Sequence changes in a minibinder against a putative DinB protein

The target is the putative damage-inducible protein DinB from Armatimonas, possibly a single domain of it.

Target sequence: MSSELELVSHNLLGNARKILRWARQLSPEQLDFTYSPSAPTARNLVIHTWQWLACDRQHIEQPDASQHALILEAPADPEALFAEFEAELDRWQALLAGLTEEKLAEPRSQFNDTSYPWSVRDAVYHMLQNVLYKLGQFSYLYYAFGLDGTAPYEAPFPNPIYKEVFGGA

Starting minibinder sequence: SKKQEKKFKKQFKKNNMDNLLNLGQILRYLQENGIKSGSIFIVKNMMRGIMAEMEAILPDDKDVQKLIPFLRKLIAQ

Structure prediction before any mutation:
């Protein structure tokens, strides 16, 4: 696996698994809490992340857009939803492990409705963007509930950018 | 309360610093390897969003004040 895909895998899967771990700590009331009728609940954020994972995976696996699945309906039971989310992350882990540079460069033009060209690489980064966006929204709710978000998440590891800015501290 | 605000800001900083540093590493990889795709645009946009939030929530944080200008230069390449 290339260093690109190692970094992407660490970011995409690590942050998506954090969403799942945090969601499992929420009470039923917290899971369905919202600040207003138009704001997403934590359950909505988990559902949307899961749906997008499945959708983007199919876009990567199948170049023919007519073969892509429609947006999946979420299980009503939270434990069933979490199980489906975990299973989809396992499928993404296998997907990322199997990607080559040739596969990353493959076009997915039917996926893109804009003037921007799309590739498998673009679909992977689109999903990373979705995960980070959802994590931001989820973490705001999670911390607002007063929950401790420091565990279980990875300690900072050596990063060339960190060392260049802070002198290896 | 001030205590709750400080706790939130500490957790917010840690989580977003980790993600921002990792995205910087990814961006550098893409640039150094000449990868020309929408992925550069996507990564830069993710970084800009996190940087804007960190400046808004942590304007006086010393680490944020050092990191943001560095990353702006990286994004400008």
């Amino acid at each position: 696996m290339s260093s690109e895909l190692e970094l992407v895998s660490h970011n995409l899967l690590g942050n998506a698994r954090k969403i799942l771990r945090w969601a499992r700590q929420l009470s039923p009331e917290q899971l369905d809490f919202t600040y207003s009728p138009s704001a997403p609940t934590a359950r909505n954020l988990v559902i949307h992340t899961w749906q997008w994972l499945a959708c983007d995976r199919q876009h990567i696996e199948q170049p023919d857009a007519s073969q892509h699945a429609l947006i999946l309906e979420a299980p009503a039971d939270p434990e069933a939803l979490f199980a489906e989310f975990e299973a989809e992350l396992d499928r993404w882990q296998a997907l990322l492990a199997g990607l080559t540079e040739e596969k990353l460069a493959e076009p997915r033009s039917q996926f893109n409705d804009t003037s921007y060209p799309w590739s498998v690489r673009d679909a992977v980064y689109h999903m990373l963007q979705n995960v980070l966006y959802k994590l931001g929204q989820f973490s705001y709710l999670y911390y607002a509930f007063g929950l401790d978000g420091t565990a279980p998440y990875e300690a900072p590891f050596p990063n060339p950018i960190y060392k260049e800015v802070f002198g290896g501290a | 309360s001030k205590k709750q605000e400080k706790k939130f800001k500490k957790q917010f900083k840690k989580n977003n610093m980790d993600n921002l540093l990792n995205l910087g590493q990814i961006l550098r990889y893409l640039q150094e390897n000449g990868i020309k795709s929408g992925s550069i645009f996507i990564v830069k946009n993710m970084m800009r969003g996190i940087m804007a939030e960190m400046e808004a929530i942590l304007p006086d944080d010393k680490d944020v004040q050092k990191l943001i200008p560095f990353l702006r230069k990286l994004i400008a390449q």

All structures and binding effects described here are model predictions, so experiments might show something different.

1. For N22->E, the prediction is, in a word, better. The original asparagine, in the binder's first helix, rests against target N11, whereas glutamate hydrogen-bonds to both H10 and N11 of the target. Its longer side chain and carboxylate plausibly make it a better acceptor for these polar groups. Elsewhere, binder N19 gains a hydrogen bond to target N11 and binder Q11 gains one to the backbone of target G149, while binder F8 loses target Y140. This variant becomes the working design.

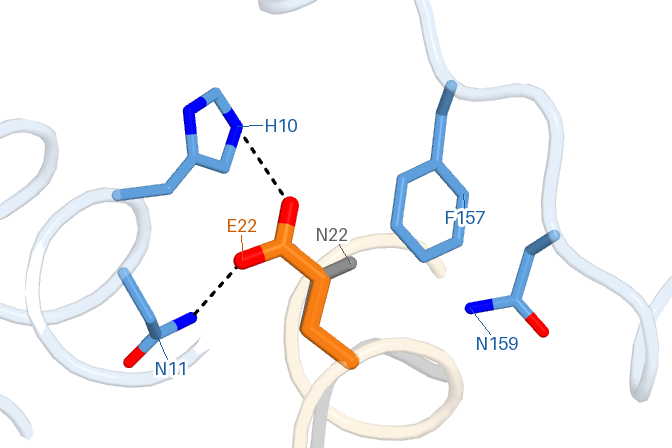
N22->E is shown with target H10, N11, F157 and N159; in all close-ups the old side chain is gray, the new one orange and the target's residues blue. In every panel, a dashed line is a polar contact in that particular model; a bond that most other predictions lack is treated as absent in the text.

2. With D63->L + K66->M, predicted affinity for the target is maintained. Both positions lie in the binder's third helix and already touch target F166. Leucine and methionine preserve this contact, and the methionine also reaches target V165. Although nonpolar side chains would seem natural partners for these residues, the pair offers no clear advantage and is not retained.

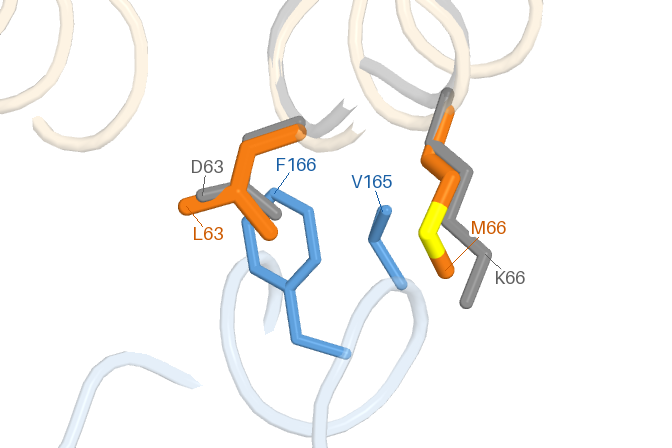
D63->L + K66->M is shown with target V165 and F166.

3. Variant D63->N is classed as affinity-preserving in the prediction. Asparagine removes the negative charge while keeping nearly the shape of aspartate, and it lies against target F166 as before. Charge at this position therefore seems to matter little, and the working design keeps D63.

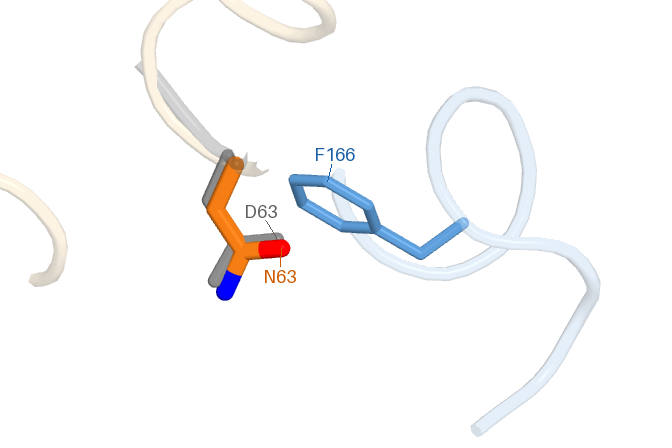
D63->N is shown with target F166.

4. The computed effect of K66->Y is best summed up as neutral. Tyrosine takes over the lysine's contact with target F166, and further away binder F8 and L30 pick up target Y140 and E4, respectively. An aromatic ring apparently serves here no better than lysine, whose hydrocarbon stem can also lie against a phenylalanine. The change is set aside.

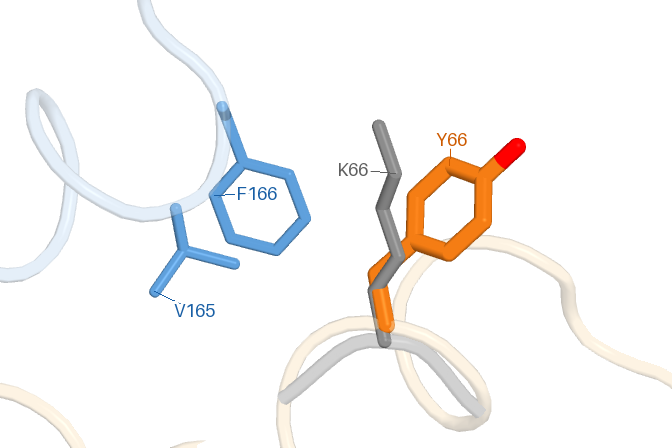
K66->Y is shown with target V165 and F166.

5. The K14->G variant's modelled affinity is essentially unchanged. In the working design this first-helix lysine has no consistent contact with the target, and neither does the glycine. Binder K7 gains a hydrogen bond to the backbone of target G146, and binder L30 meets target E4. Losing the whole side chain thus seems to cost little, even though glycine generally destabilizes helices. K14 is retained.

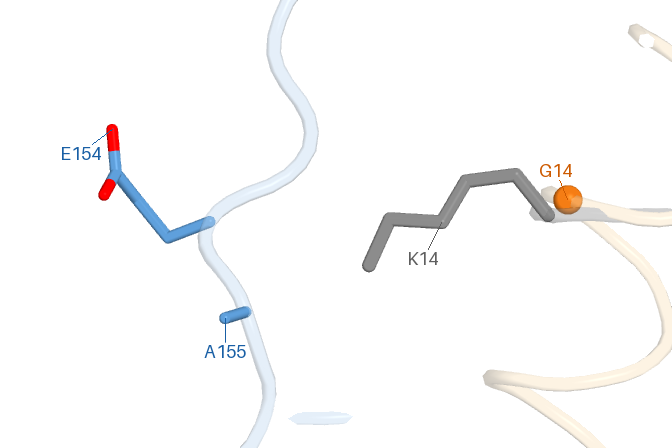
K14->G is shown with target E154 and A155.

6. Variant L21->I + E22->K is predicted to be affinity-lowering. Isoleucine keeps the leucine's backbone hydrogen bond to target N159 and its contacts with target I161 and Y162. Lysine, however, only leans on target N11, without the glutamate's hydrogen bonds to H10 and N11, and binder N19 also loses its bond to target N11. Replacing an acceptor with a positively charged donor is the likelier cause, although this trial cannot separate the two changes. Neither is kept.

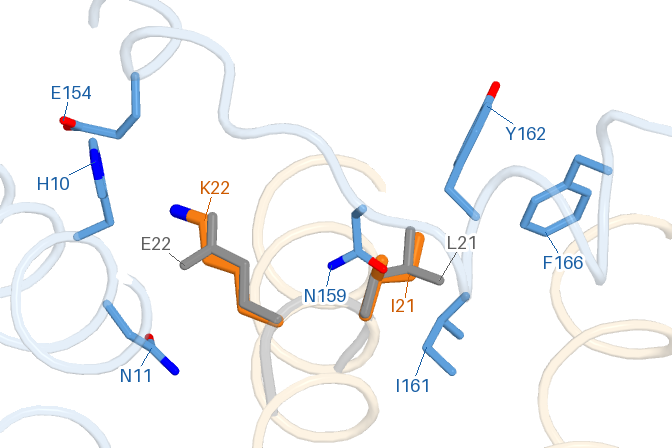
L21->I + E22->K is shown with target H10, N11, E154, N159, I161, Y162 and F166.

7. For F41->L, the one-word prediction is neutral. Position 41 is in the binder's second helix, and neither phenylalanine nor leucine engages the target consistently from there. Binder F8 gains target Y140 and binder L30 gains target E4, as in trial 4, again without an evident benefit. The working design stays as it is.

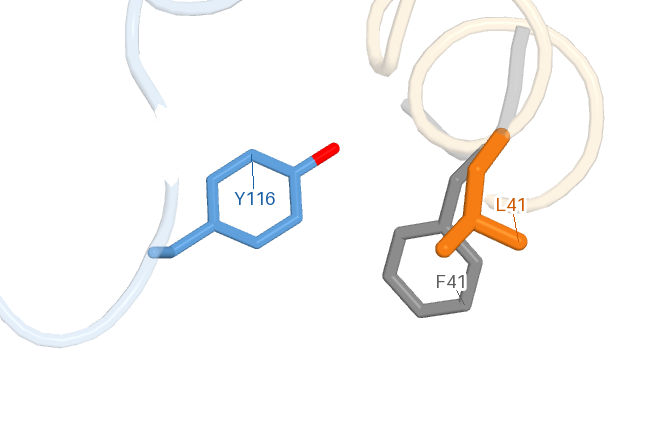
F41->L is shown with target Y116.

8. After E22->D, the expected affinity holds steady. The shorter aspartate keeps the hydrogen bond to target N11, exchanges the one to target H10 for one to Y153, and touches target L7. The carboxylate seems able to find alternative partners in this polar patch, which suggests that an acidic group matters more than its exact reach. With no clear gain, E22 remains.

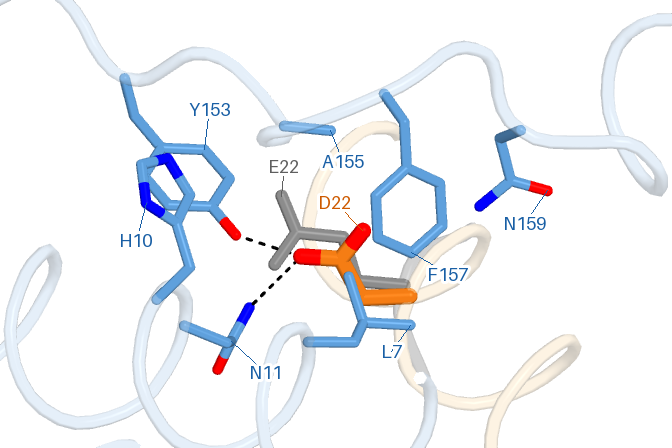
E22->D is shown with target L7, H10, N11, Y153, A155, F157 and N159.

9. The prediction marks L21->Y as affinity-preserving. Tyrosine retains the backbone hydrogen bond to target N159 and the contact with target Y162. It gives up the leucine's contact with target I161 but lies against N159 and reaches F166. The ring appears to trade one hydrophobic contact for another of similar worth, and the change is not adopted.

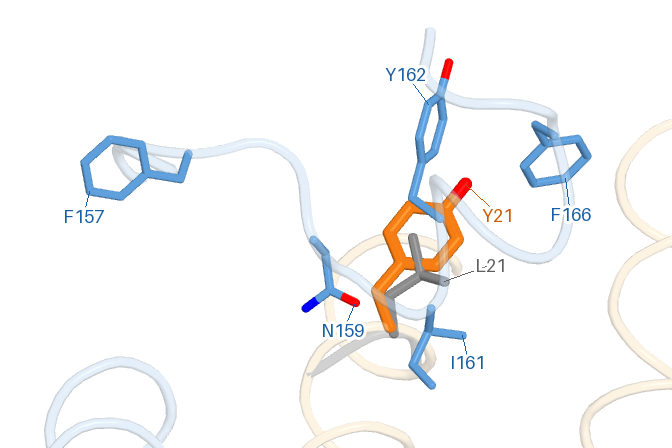
L21->Y is shown with target F157, N159, I161, Y162 and F166.

10. In a word, L30->V is modelled as neutral. Leucine, late in the binder's first helix, sits against target Y125, while the smaller valine only grazes Y125 and target E4. Since loosening the contact carries no clear penalty, the leucine probably contributes little through it. The working design is unchanged.

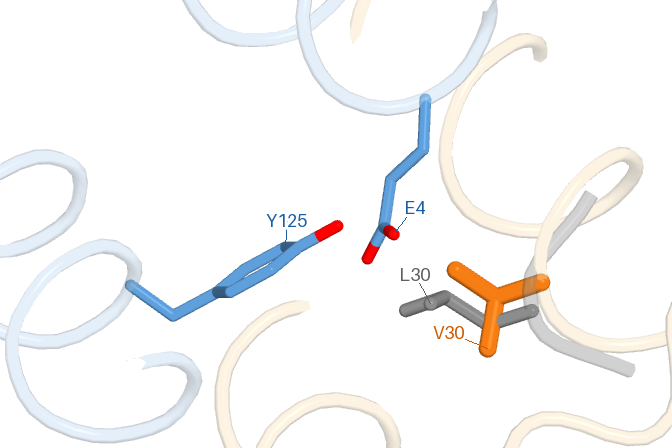
L30->V is shown with target E4 and Y125.

11. The L21->R variant's predicted affinity decreases. The backbone hydrogen bond to target N159 survives, as does the contact with Y162, but arginine loses target I161. Tyrosine also lost I161, yet it reached F166 and added no charge. Arginine probably suffers from bringing a charged group to a hydrophobic patch without such compensation, so L21 stays.

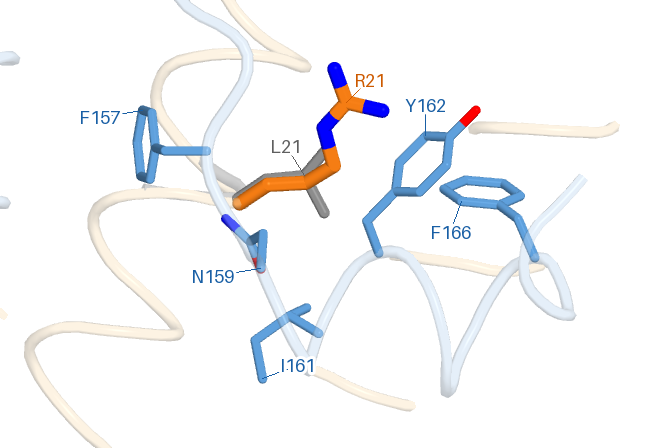
L21->R is shown with target F157, N159, I161, Y162 and F166.

12. Variant L23->K + L67->I is computed to be affinity-lowering. In the first helix, lysine exchanges the leucine's nonpolar contact with target L132 for a hydrogen bond to target N11. In the third, isoleucine keeps target V165 and adds F166. Binder Q11, M17 and N19 lose their contacts with target Y143, F166 and L132, respectively, and binder D18 comes close to the like-charged target E154. A charge placed near L132 is a plausible cause, but neither change is isolated, and both are dropped.

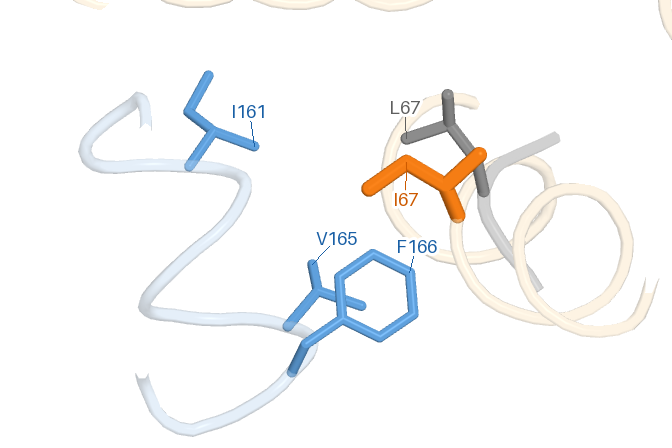
L67->I is shown with target I161, V165 and F166.

13. A single word for the predicted effect of L23->V is neutral. Where leucine rests on target L132, valine makes only glancing contact with L132 and target N11. Close packing here is apparently dispensable, so any harm done by lysine in the previous trial would more likely reflect its charge or length than the lost contact. The working design keeps L23.

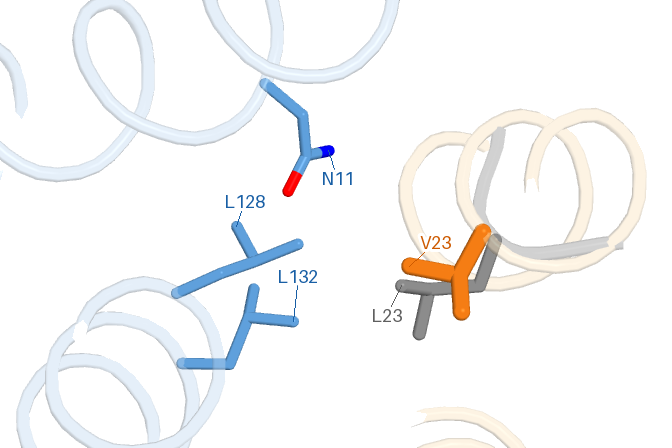
L23->V is shown with target N11, L128 and L132.

14. With L21->I + L23->V, modelled affinity stays about level. Isoleucine preserves the leucine's contacts with target N159, I161 and Y162, and valine again only brushes target N11 and L132. Binder Q25 loses its hydrogen bond to target N159 without evident cost. Because isoleucine is tolerated here, the decline in trial 6 points more firmly to E22->K. The pair is not carried forward.

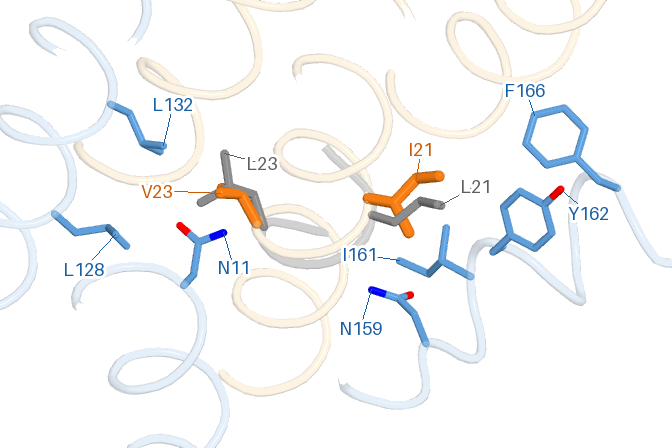
L21->I + L23->V is shown with target N11, L128, L132, N159, I161, Y162 and F166.

15. Variant L21->F + E22->R is predicted to be strongly affinity-lowering. Phenylalanine trades target I161 for F166, much as the tolerated tyrosine did. Arginine touches target N11 but forms neither of the glutamate's hydrogen bonds. Binder N19 also loses its bond to target N11, and binder N19 and L23 both lose target L132. The resemblance to trial 6 implicates a positive residue at position 22, although a contribution from phenylalanine cannot be excluded. Both changes are discarded.

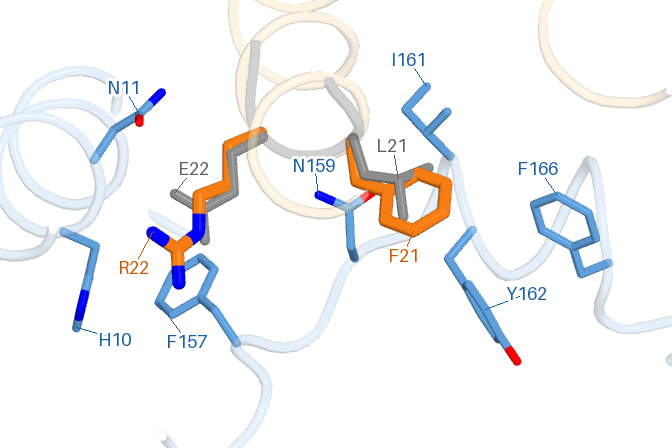
L21->F + E22->R is shown with target H10, N11, F157, N159, I161, Y162 and F166.

16. For L30->F + G38->P, the prediction comes down to one word, better. Phenylalanine keeps the leucine's contact with target Y125 and extends to target E4 and R121. Proline, at the start of the binder's second helix, cannot donate the glycine's backbone hydrogen bond to target D122, but its ring rests against D122 and Y116. Binder Y29 also gains a hydrogen bond to target E101. Broader packing and a more rigid helix start could each help, and the credit cannot be divided. Both changes enter the working design.

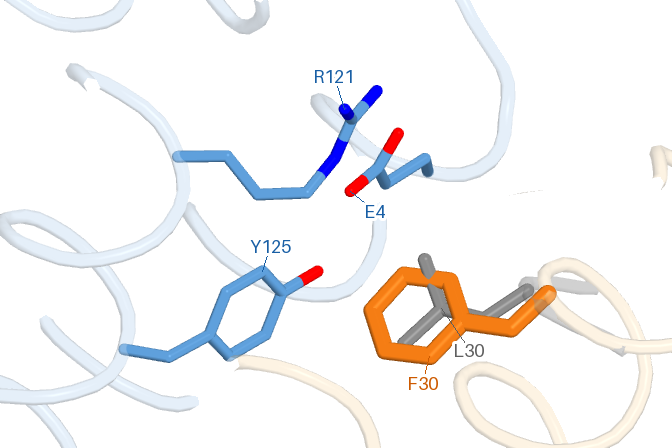
L30->F is shown with target E4, R121 and Y125.

17. The D18->S variant's computed affinity is maintained. Serine lies against target Y153 just as the first-helix aspartate does, while binder E22 loses some packing against target N11. This position seems to need no negative charge, since a small uncharged side chain does about as well. The working design keeps D18.

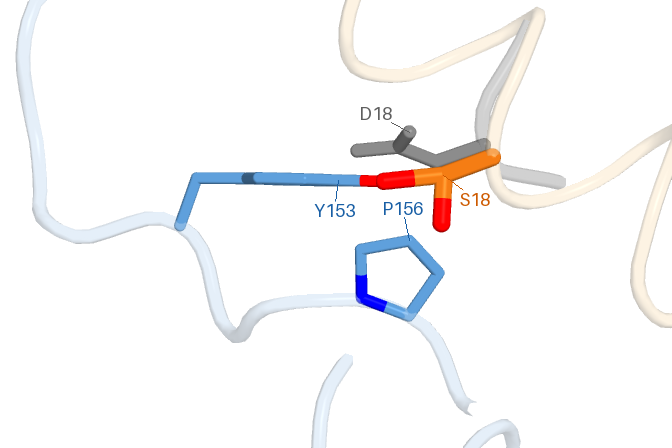
D18->S is shown with target Y153 and P156.

18. Variant Q25->L is classed as affinity-preserving by the prediction. The first-helix glutamine touches target L7, N159 and P160 and hydrogen-bonds to N159. Leucine forfeits that bond but keeps the other contacts and adds target F157 and I161. The extra nonpolar contact may roughly offset the lost polar one, and the change is not taken up.

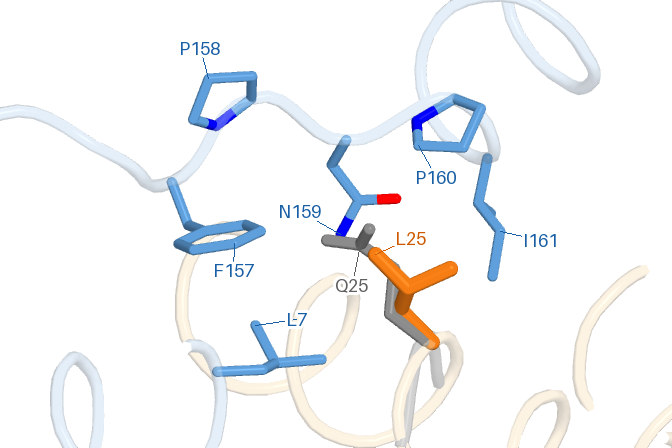
Q25->L is shown with target L7, F157, P158, N159, P160 and I161.

The best design overall comes from trial 16 and carries N22->E + L30->F + G38->P. It is predicted to bind far better than the starting design, and its interface is modelled with confidence.

Final sequence: SKKQEKKFKKQFKKNNMDNLLELGQILRYFQENGIKSPSIFIVKNMMRGIMAEMEAILPDDKDVQKLIPFLRKLIAQ

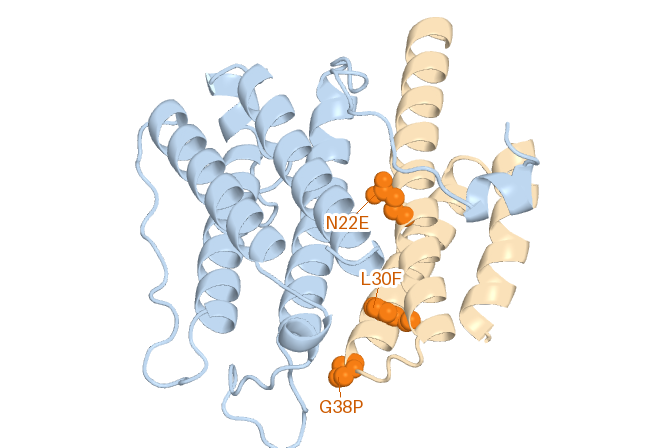
The whole final complex is shown with the target in pale blue, the binder in pale orange and the side chains that differ from the start as orange spheres.

Against this target, the predictions most clearly favor an acidic side chain at binder position 22, where glutamate hydrogen-bonds to target H10 and N11 and aspartate does about as well. At neighboring position 21 they favor an uncharged, largely hydrophobic residue, such as leucine, isoleucine or tyrosine, facing the patch formed by target I161, Y162 and F166. They also favor binder F30 and P38 as a pair, with the phenylalanine spanning target E4, R121 and Y125 and the proline against target Y116 and D122.

Much of the remaining modelled interface rests on residues that were never varied, so their preferences are untested. Binder I26, I42, V43 and M46 supply nonpolar contact around target Y125 and L128, and binder F70 covers target I161 and V165. Binder S39 hydrogen-bonds to target D122, and binder K7 and R28 form salt bridges with target D148 and E164, respectively. Binder positions 14, 18, 25, 41, 63 and 66 tolerate the replacements tried, and added contacts at 25 or 66 bring no clear predicted gain.

The predictions chiefly disfavor positive charge in the middle of the binder's first helix. Arginine at position 21 lowers predicted affinity on its own, while the case against lysine or arginine at 22 rests on paired changes. The evidence against lysine at 23 is weaker still, and leucine or valine is the safer choice there.